Target, the Syntaxin 6/10/61 N-terminal domain-containing protein from Pancrustacea: MTLENPFFVVKDEVCKALNKNRGLYGRWTELQNVVTSPTINGGGGIPISREELDWTTTELRKALRSIEWDLDDLEDTIYIL

Starting antibody Fv (chains numbered sequentially; H: marks heavy, L: light, and target residues have no prefix): VH: QVQLQESGPGLVKPSETLSLTCTVSGFTDSNSLWHWVRQAPGKGLEWLGVIENSGSTDYNTPFTSRLTISVDTSKNQFSLKLSSVTAADTAVYYCARGLGRPRAHWGQGTLVTVSS VL: EIVLTQSPDFQSVTPKEKVTITCRASQSVDLLMHWYQQKPDQSPKLLIKHDDTLLSGIPSRFSGSGSGTDFTLTINSLEAEDAATYYCQQIENNRLTFGQGTKLEIK

Backbone model:
């Protein structure tokens, strides 16, 4: 009869998104260090690392916008109560 | 639950002002975003504008000279006025809360016909 | 100002076929695209949020994807009840943009 409280459902979704974003941010920081450093990694790593940096930057921006959207959803669940 | 219901005249004469009210039942907070969207017969959805509880508005560019959206938080109502209407303004008008959020609430829509 | 352009505008389809609807944004590679279904005489219903995430209760034959400014909604094995108009939608700075819509009919 009573469905799951939407606040806790959305809270769990936000927590999962934040954890993913923290991982993306960590990888992004590592990639910036590799791209800006002269060749400590083996050959071919700089071209691959720059391509991965671009992808990770895009994914990080999308994840941040997704978190903003989910936080708005969480806010909505609060006022319904 | 939050529920929205549009009300107002279904027939408006050309050159007059189309006026609609959206009545909101259920609790709303100070951060609500209140939207108007319309859909002409056989056409797509057209966003008209948004108002915050503070009274701050943003209107879709084609409507900036004719559109006024207002809110009365003491009555849980927000309203639409579209001046100088023509037959092109015939549409189903929807009010909605929280568009761009996953728990958006839409009204049922009300048809407004602009005709002599 | 962001413009969303859908393709096709209209498609007559046979049940059980795969249908693909595209939505192209005029700018920005970091858009999050949402997809709505609207059946006749009904308010729009959100199907997919954040490019590819199905809402609860939406059949698994629906899927979404996107890359850059190009996004797609796919219906694998179309059902008769899927006859509707589909809209892509995004929001930025509290301003909404809808695509012009794609009407699907069953033949």
């Amino acid at each position: 009869m009573t469905l799951e409280n939407p606040f806790f459902v959305v809270k769990d979704e936000v927590c999962k998104a934040l954890n993913k974003n923290r991982g993306l941010y960590g990888r992004w920081t590592e990639l910036q260090n590799v791209v800006t450093s002269p060749t400590i990694n083996g050959g071919g790593g700089i071209p691959i690392s720059r391509e991965e940096l671009d992808w990770t930057t895009t994914e990080l921006r999308k994840a941040l916008r997704s978190i903003e959207w989910d936080l708005d959803d969480l806010e909505d669940t609060i006022y319904i109560l | 639950q939050v529920q929205l219901q549009e009300s107002g005249p279904g027939l408006v004469k050309p050159s007059e002002t189309l006026s609609l009210t959206c009545t909101v039942s259920g609790f709303t907070d100070s951060n609500s975003l209140w939207h108007w969207v319309r859909q002409a017969p056989g056409k797509g959805l057209e966003w008209l504008g948004v108002i915050e509880n503070s009274g701050s508005t943003d209107y879709n560019t084609p409507f900036t000279s004719r559109l006024t959206i207002s809110v009365d938080t003491s009555k849980n109502q927000f309203s639409l006025k579209l001046s100088s209407v023509t037959a092109a303004d015939t549409a189903v008008y929807y009010c909605a809360r929280g568009l761009g959020r996953p728990r958006a609430h839409w009204g049922q829509g009300t048809l407004v016909t602009v005709s002599s | 100002e962001i413009v969303l352009t859908q393709s096709p505008d209209f498609q007559s389809v046979t049940p059980k076929e795969k249908v693909t609807i595209t939505c192209r944004a005029s700018q920005s590679v970091d858009l999050l695209m949402h997809w709505y279904q609207q059946k006749p005489d009904q308010s729009p219903k959100l199907l997919i949020k954040h490019d590819d995430t199905l809402l609860s209760g939406i059949p698994s034959r629906f899927s979404g994807s996107g890359s850059g400014t190009d996004f797609t909604l796919t219906i694998n094995s179309l059902e008769a009840e899927d006859a509707a108009t589909y809209y892509c939608q995004q929001i930025e700075n509290n301003r909404l943009t809808f695509g012009q819509g794609t009407k699907l009919e069953i033949k």

All structures and binding outcomes here are computed predictions rather than measurements.

## Step 1

When H:N31S (CDR-H1) and H:R103I (CDR-H3) are introduced into the starting design, predicted binding declines. The pair shortens a polar side chain and replaces a positive charge with a branched hydrocarbon. Neither design is placed reliably on the target, so contacts cannot explain the decline. The start remains the working design.

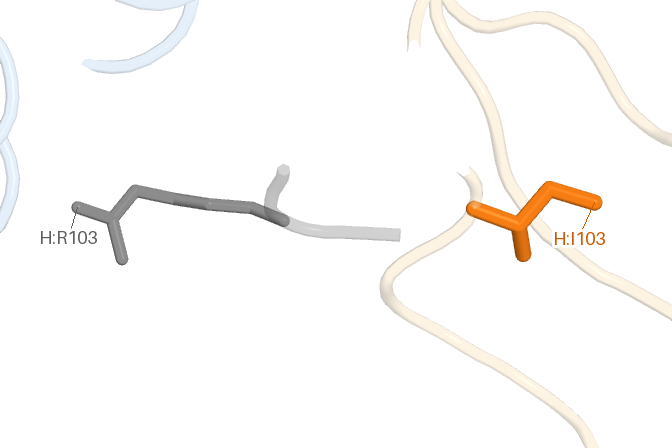
H:R103I, with the old binder overlaid on the new pose; in close-ups old side chains are gray, new ones orange and target residues blue, though none is near enough to draw here. In every panel, a dashed line is a polar contact in that particular model; the text follows the consensus of the predictions, so the two can differ.

## Step 2

The CDR-L2 mutations L:H50Y and L:D51Q are predicted to be detrimental to binding. They enlarge an aromatic ring and neutralize the neighboring acid. The binding mode remains uncertain, and neither is kept.

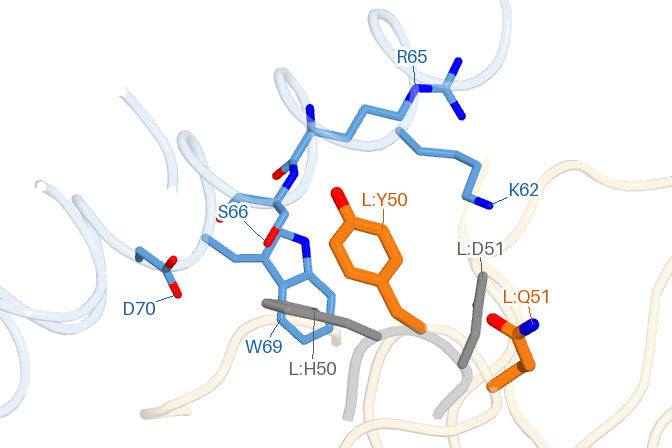
L:H50Y and L:D51Q with target Lys62, Arg65, Ser66, Trp69 and Asp70.

## Step 3

Our calculations indicate that H:R97W (CDR-H3) with L:L31E (CDR-L1) is roughly neutral toward complex formation. Both make the binder's net charge more negative, but without a dependable pose the tie says little about what either position tolerates. The working design is unchanged.

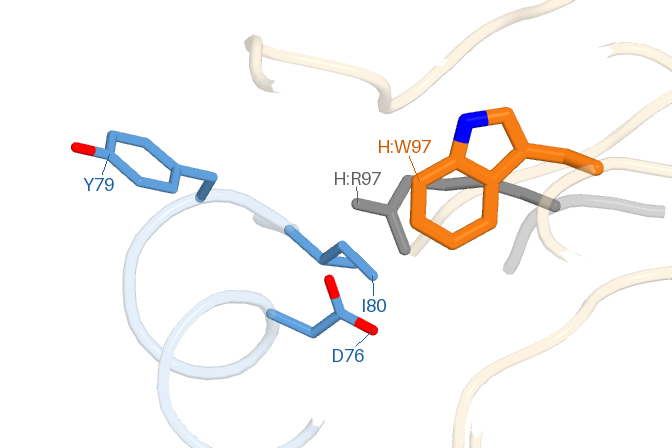
H:R97W with target Asp76, Tyr79 and Ile80.

## Step 4

With the framework mutation L:K49I applied, binding is expected to be reduced. This single change suggests that lysine's charge or flexible reach is useful here, although no contacts can be assigned. H and L chains stay as they were.

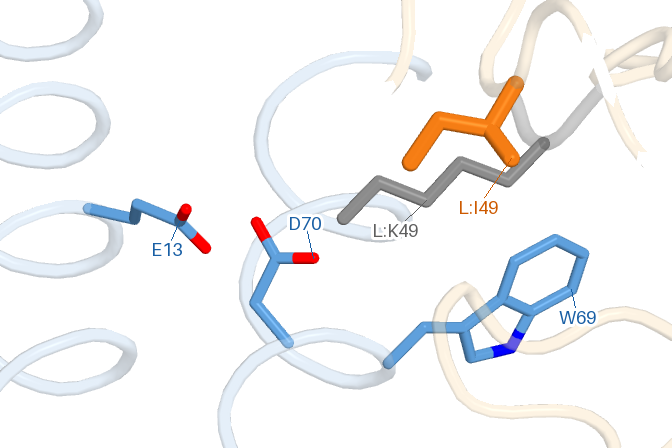
L:K49I with target Glu13, Trp69 and Asp70.

## Step 5

When H:R97K and H:R103K are introduced into CDR-H3, modelled binding declines, and both are dropped. The charges are preserved, so arginine's length or broader hydrogen-bonding group may matter at one or both sites. No trustworthy structure is available to check this.

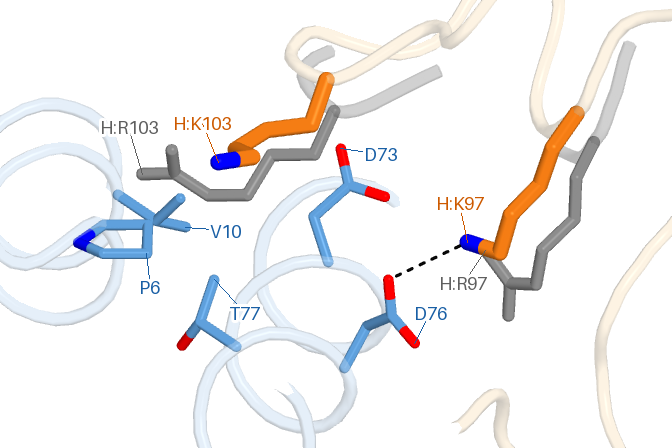
H:R97K and H:R103K, with the old binder overlaid on the new pose, and target Pro6, Val10, Asp73, Asp76 and Thr77.

## Step 6

For predicted binding, H:R103F (CDR-H3) with L:K49E (framework) is detrimental. One basic residue becomes aromatic and the other acidic. The complex is still poorly defined, their effects cannot be separated, and the pair is discarded.

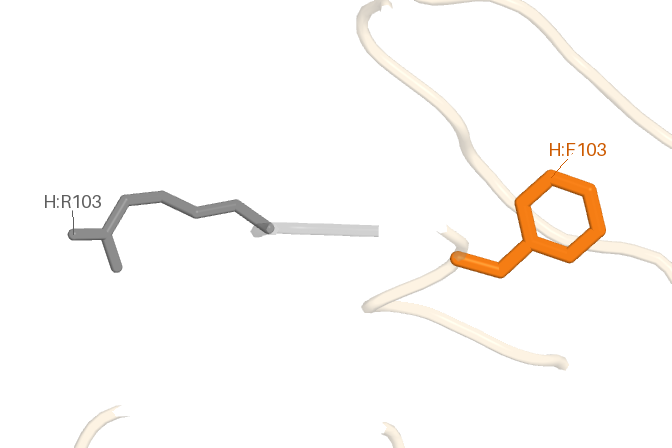
H:R103F, with the old binder overlaid on the new pose and no target residue near enough to draw.

## Step 7

Our calculations indicate that L:L32W in CDR-L1 disfavors complex formation. The indole may be too bulky for this position, though the uncertain placement leaves that conjectural. L:Leu32 stays.

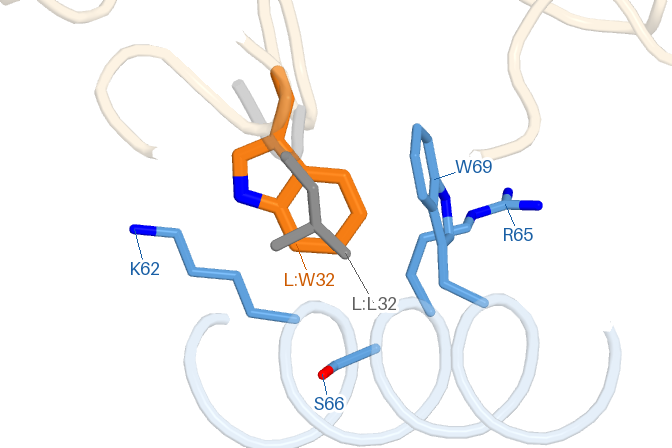
L:L32W with target Lys62, Arg65, Ser66 and Trp69.

## Step 8

With H:D29S applied in CDR-H1, predicted binding is enhanced. The Fv now adopts a well-defined pose, in which H:Ser29 grazes Asp76. So light a contact is unlikely to account for the gain. More plausibly, removing a carboxylate relieves repulsion from this acidic part of the target. The mutation enters the working design.

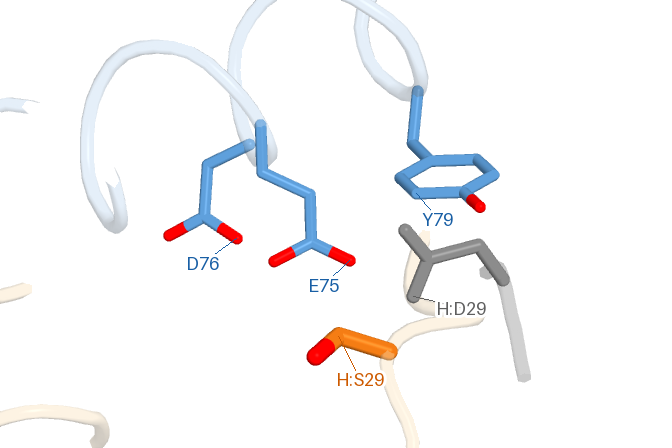
H:D29S with target Glu75, Asp76 and Tyr79.

## Step 9

When H:N31K (CDR-H1) and H:G100R (CDR-H3) are introduced, computed binding improves. H:Asn31 only brushes Asp72 and Glu75, whereas lysine forms salt bridges with both. H:Arg100 lies against Trp69, which glycine scarcely reaches.

Elsewhere, L:Asp52 gains a salt bridge to Lys20 and L:Asp51 approaches the like-charged Glu59, while H:Arg101 loses its bridge to Asp72 and H:Pro102 its packing against Asp73. Long basic side chains appear to suit this acidic helix, though neither mutation can be credited alone. Both are carried forward.

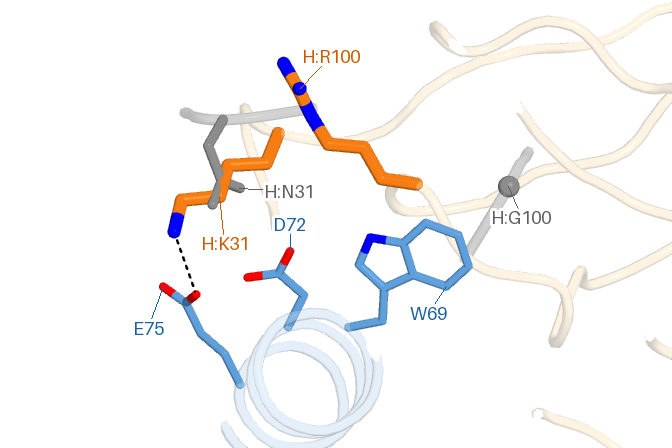
H:N31K and H:G100R with target Trp69, Asp72 and Glu75.

## Step 10

H:S29N in CDR-H1 is predicted to be about neutral for binding. Serine's packing against Tyr79 in the working design gives way to a hydrogen bond from asparagine to Asp76, and L:Lys49 gains packing against Glu13. Either small, uncharged polar residue seems acceptable here. H:Ser29 is retained.

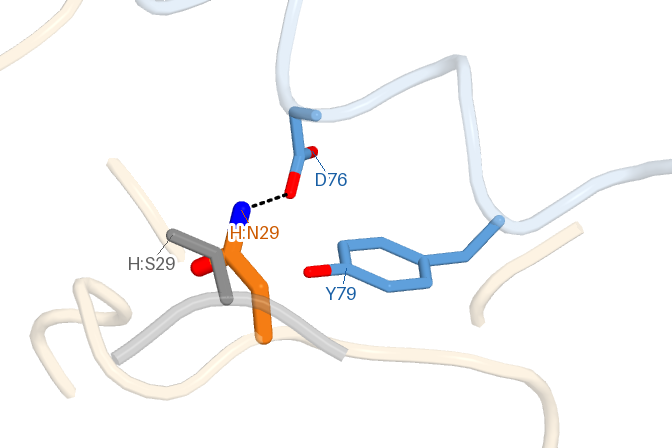
H:S29N with target Asp76 and Tyr79.

## Step 11

Our calculations indicate that H:K31V (CDR-H1) with H:R103K (CDR-H3) strongly disfavors complex formation. In the working design, H:Lys31 forms salt bridges with Asp72 and Glu75, and H:Arg103 with Glu13 and Asp73. The variant has no reliable pose at all. Lysine may be unable to span Glu13 and Asp73 as arginine does, but the accompanying valine prevents firm attribution. Neither mutation is kept.

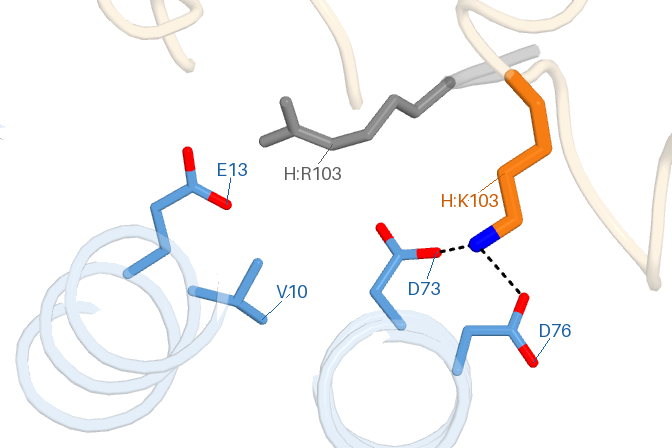
H:R103K with target Val10, Glu13, Asp73 and Asp76.

## Step 12

With H:L99R (CDR-H3) and L:S56H (CDR-L2) applied, binding is expected to be roughly maintained. H:Leu99 rests against Asp72 and Asp76; arginine keeps the Asp72 packing and forms salt bridges with Asp72 and Glu75. H:Lys31, however, loses its own bridge to Asp72, suggesting competition for the same acid. L:His56 hydrogen-bonds to Glu4 and packs against Val9, both of which serine only skims. The new contacts bring no net gain, and the working design stands.

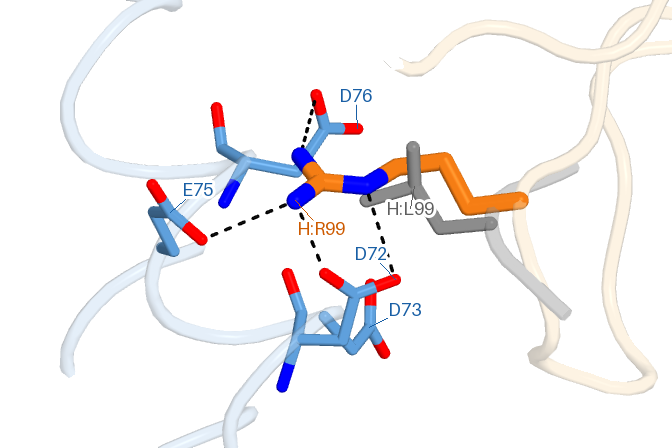
H:L99R with target Asp72, Asp73, Glu75 and Asp76.

## Step 13

When H:K31R (CDR-H1) and L:N94G (CDR-L3) are introduced, predicted binding declines. Arginine preserves the salt bridges to Asp72 and Glu75, and neither L:Asn94 nor its replacement consistently touches the target. The contacts do not explain the loss, although glycine could loosen its loop. The pair is set aside.

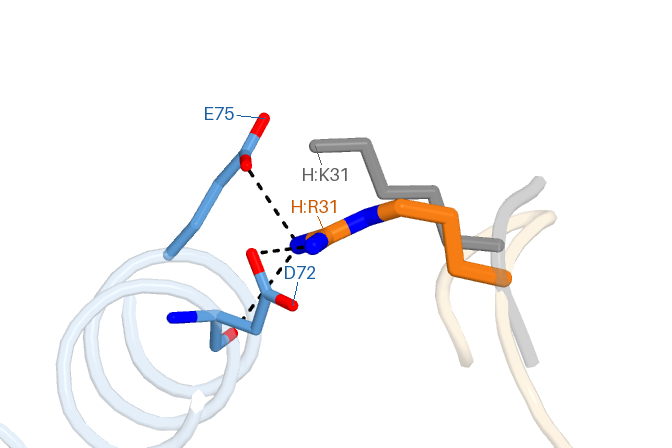
H:K31R with target Asp72 and Glu75.

## Step 14

For modelled binding, H:T28V (CDR-H1) with L:L31E (CDR-L1) is highly detrimental. Valine loses threonine's marginal contact with Asp76. L:Glu31 forms a salt bridge with Arg65, but the backbone hydrogen bond between L:Leu31 and Lys62 disappears, as does the packing of L:Leu32 against Arg65 and H:Pro102 against Trp69.

H:Arg100 gains a bridge to Asp72, and L:Asp51 no longer sits close to Glu59. The lost packing and hydrogen bond may outweigh these apparently favorable electrostatic changes. Both mutations are dropped.

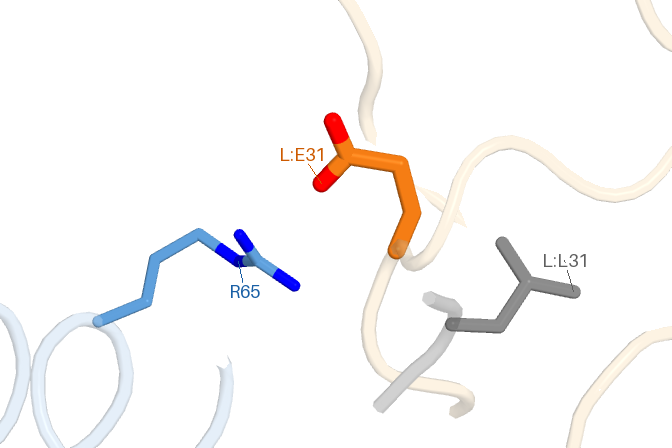
L:L31E with target Arg65.

## Step 15

Our calculations indicate that H:T28M (CDR-H1) with L:D30Y (CDR-L1) disfavors complex formation. Methionine gives up the faint contact with Asp76. Tyrosine keeps the backbone hydrogen bond to Arg65, but replaces aspartate's salt bridge to Arg61 with a hydrogen bond and packing against Thr58 and Arg61. H:Lys31 also gains packing against Glu75. The cost could lie in the lost charge pair or in replacing H:Thr28, and neither change is kept.

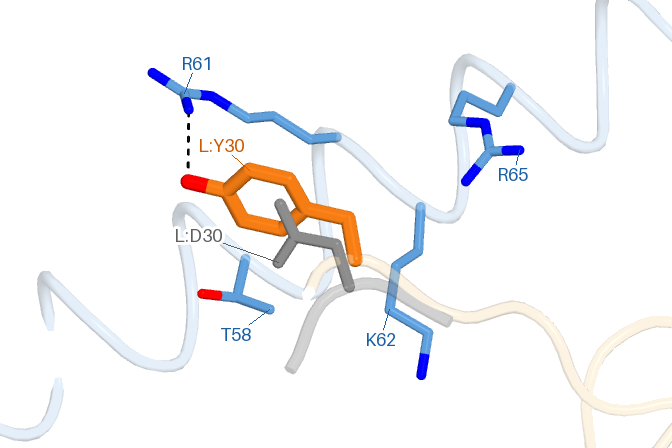
L:D30Y with target Thr58, Arg61, Lys62 and Arg65.

## Step 16

With H:R97K and H:R100V applied in CDR-H3, predicted binding is reduced. H:Lys97 retains the salt bridge to Asp76, and L:Asp51 moves clear of Glu59, but H:Val100 hardly reaches Trp69, against which arginine packs. Poorer coverage of the indole is a plausible cause, though a cost from lysine cannot be excluded. Both arginines stay.

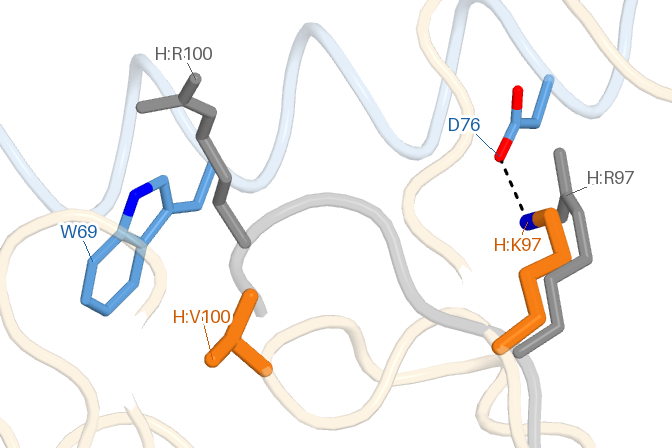
H:R97K and H:R100V with target Trp69 and Asp76.

## Step 17

When H:K31Y is introduced into CDR-H1, computed binding holds about steady. The salt bridges to Asp72 and Glu75 vanish, and tyrosine merely grazes Asp76. The rest of the loop may compensate: H:Gly26 and H:Thr28 gain main-chain hydrogen bonds with Leu81 and Tyr79, respectively, and H:Phe27 settles against Asp76. The charge of H:Lys31 thus appears dispensable, although it remains in the working design.

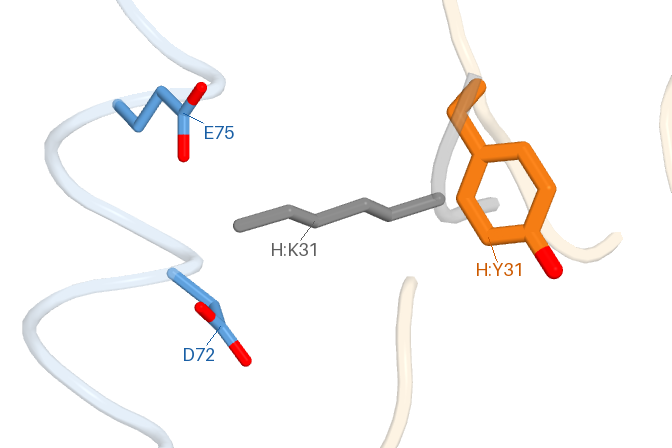
H:K31Y with target Asp72 and Glu75.

## Step 18

H:S54D (CDR-H2) with H:R101G (CDR-H3) is predicted to be highly beneficial for binding. Neither H:Ser54 nor its replacement makes a persistent target contact. H:Arg101 packs against Asp73 and forms salt bridges with Asp73 and Asp76, whereas glycine only brushes Trp69. H:Arg100 gains a bridge to Asp72 as H:Lys31 loses its own, and H:Pro102 stops packing against Trp69.

These contacts do not readily explain so large a gain. Glycine may relieve crowding or backbone strain in an arginine-rich loop, but its effect is not separated from that of H:S54D. Both are carried forward.

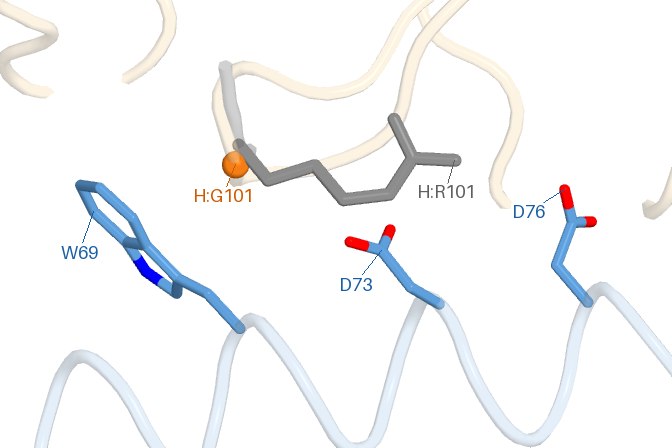
H:R101G with target Trp69, Asp73 and Asp76.

## Final design and target preferences

The best design overall carries H:D29S, H:N31K, H:S54D, H:G100R and H:R101G, with the light chain unchanged. Its interface is confidently modelled, and its predicted binding is far better than that of the start.

Final sequence: VH: QVQLQESGPGLVKPSETLSLTCTVSGFTSSKSLWHWVRQAPGKGLEWLGVIENDGSTDYNTPFTSRLTISVDTSKNQFSLKLSSVTAADTAVYYCARGLRGPRAHWGQGTLVTVSS VL: EIVLTQSPDFQSVTPKEKVTITCRASQSVDLLMHWYQQKPDQSPKLLIKHDDTLLSGIPSRFSGSGSGTDFTLTINSLEAEDAATYYCQQIENNRLTFGQGTKLEIK

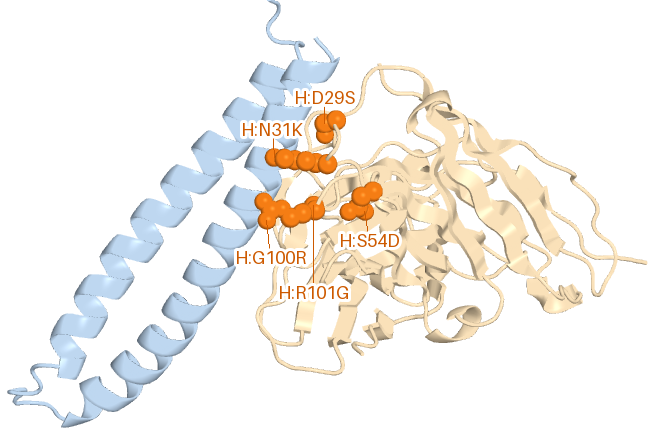
The final complex, with the target pale blue, the binder pale orange and side chains that differ from the start as orange spheres.

The predictions favor basic side chains facing the target's acidic surface. H:Arg97 pairs with Asp76, H:Arg100 with Glu68 and Asp72, H:Arg103 with Glu13 and Asp73, and L:Lys49 with Glu13 and Asp70. H:Lys31 pairs with Glu75, though tyrosine serves about as well where tested. Nearby, H:Phe27 and H:Ser29 pack against Tyr79, and a small uncharged residue is preferred to aspartate at H:29.

Around Trp69, the favored design provides aliphatic and ring surfaces through L:Leu32, L:His50 and L:Ile91, together with the long side chain of H:Arg100. The target's basic residues meet light-chain acids: L:Asp30 pairs with Arg61, L:Asp51 with Lys62, and L:Asp52 with Lys20.

The predictions argue against tryptophan at L:32 and against removing the positive charge at L:49. They also caution against replacing H:Arg103 or H:Thr28, although that evidence comes only from paired mutations. Extra salt bridges are no guarantee of better predicted binding: variants that add them at H:99 or L:31 tie or fall far behind, while the best design gives them up at H:101 in favor of glycine.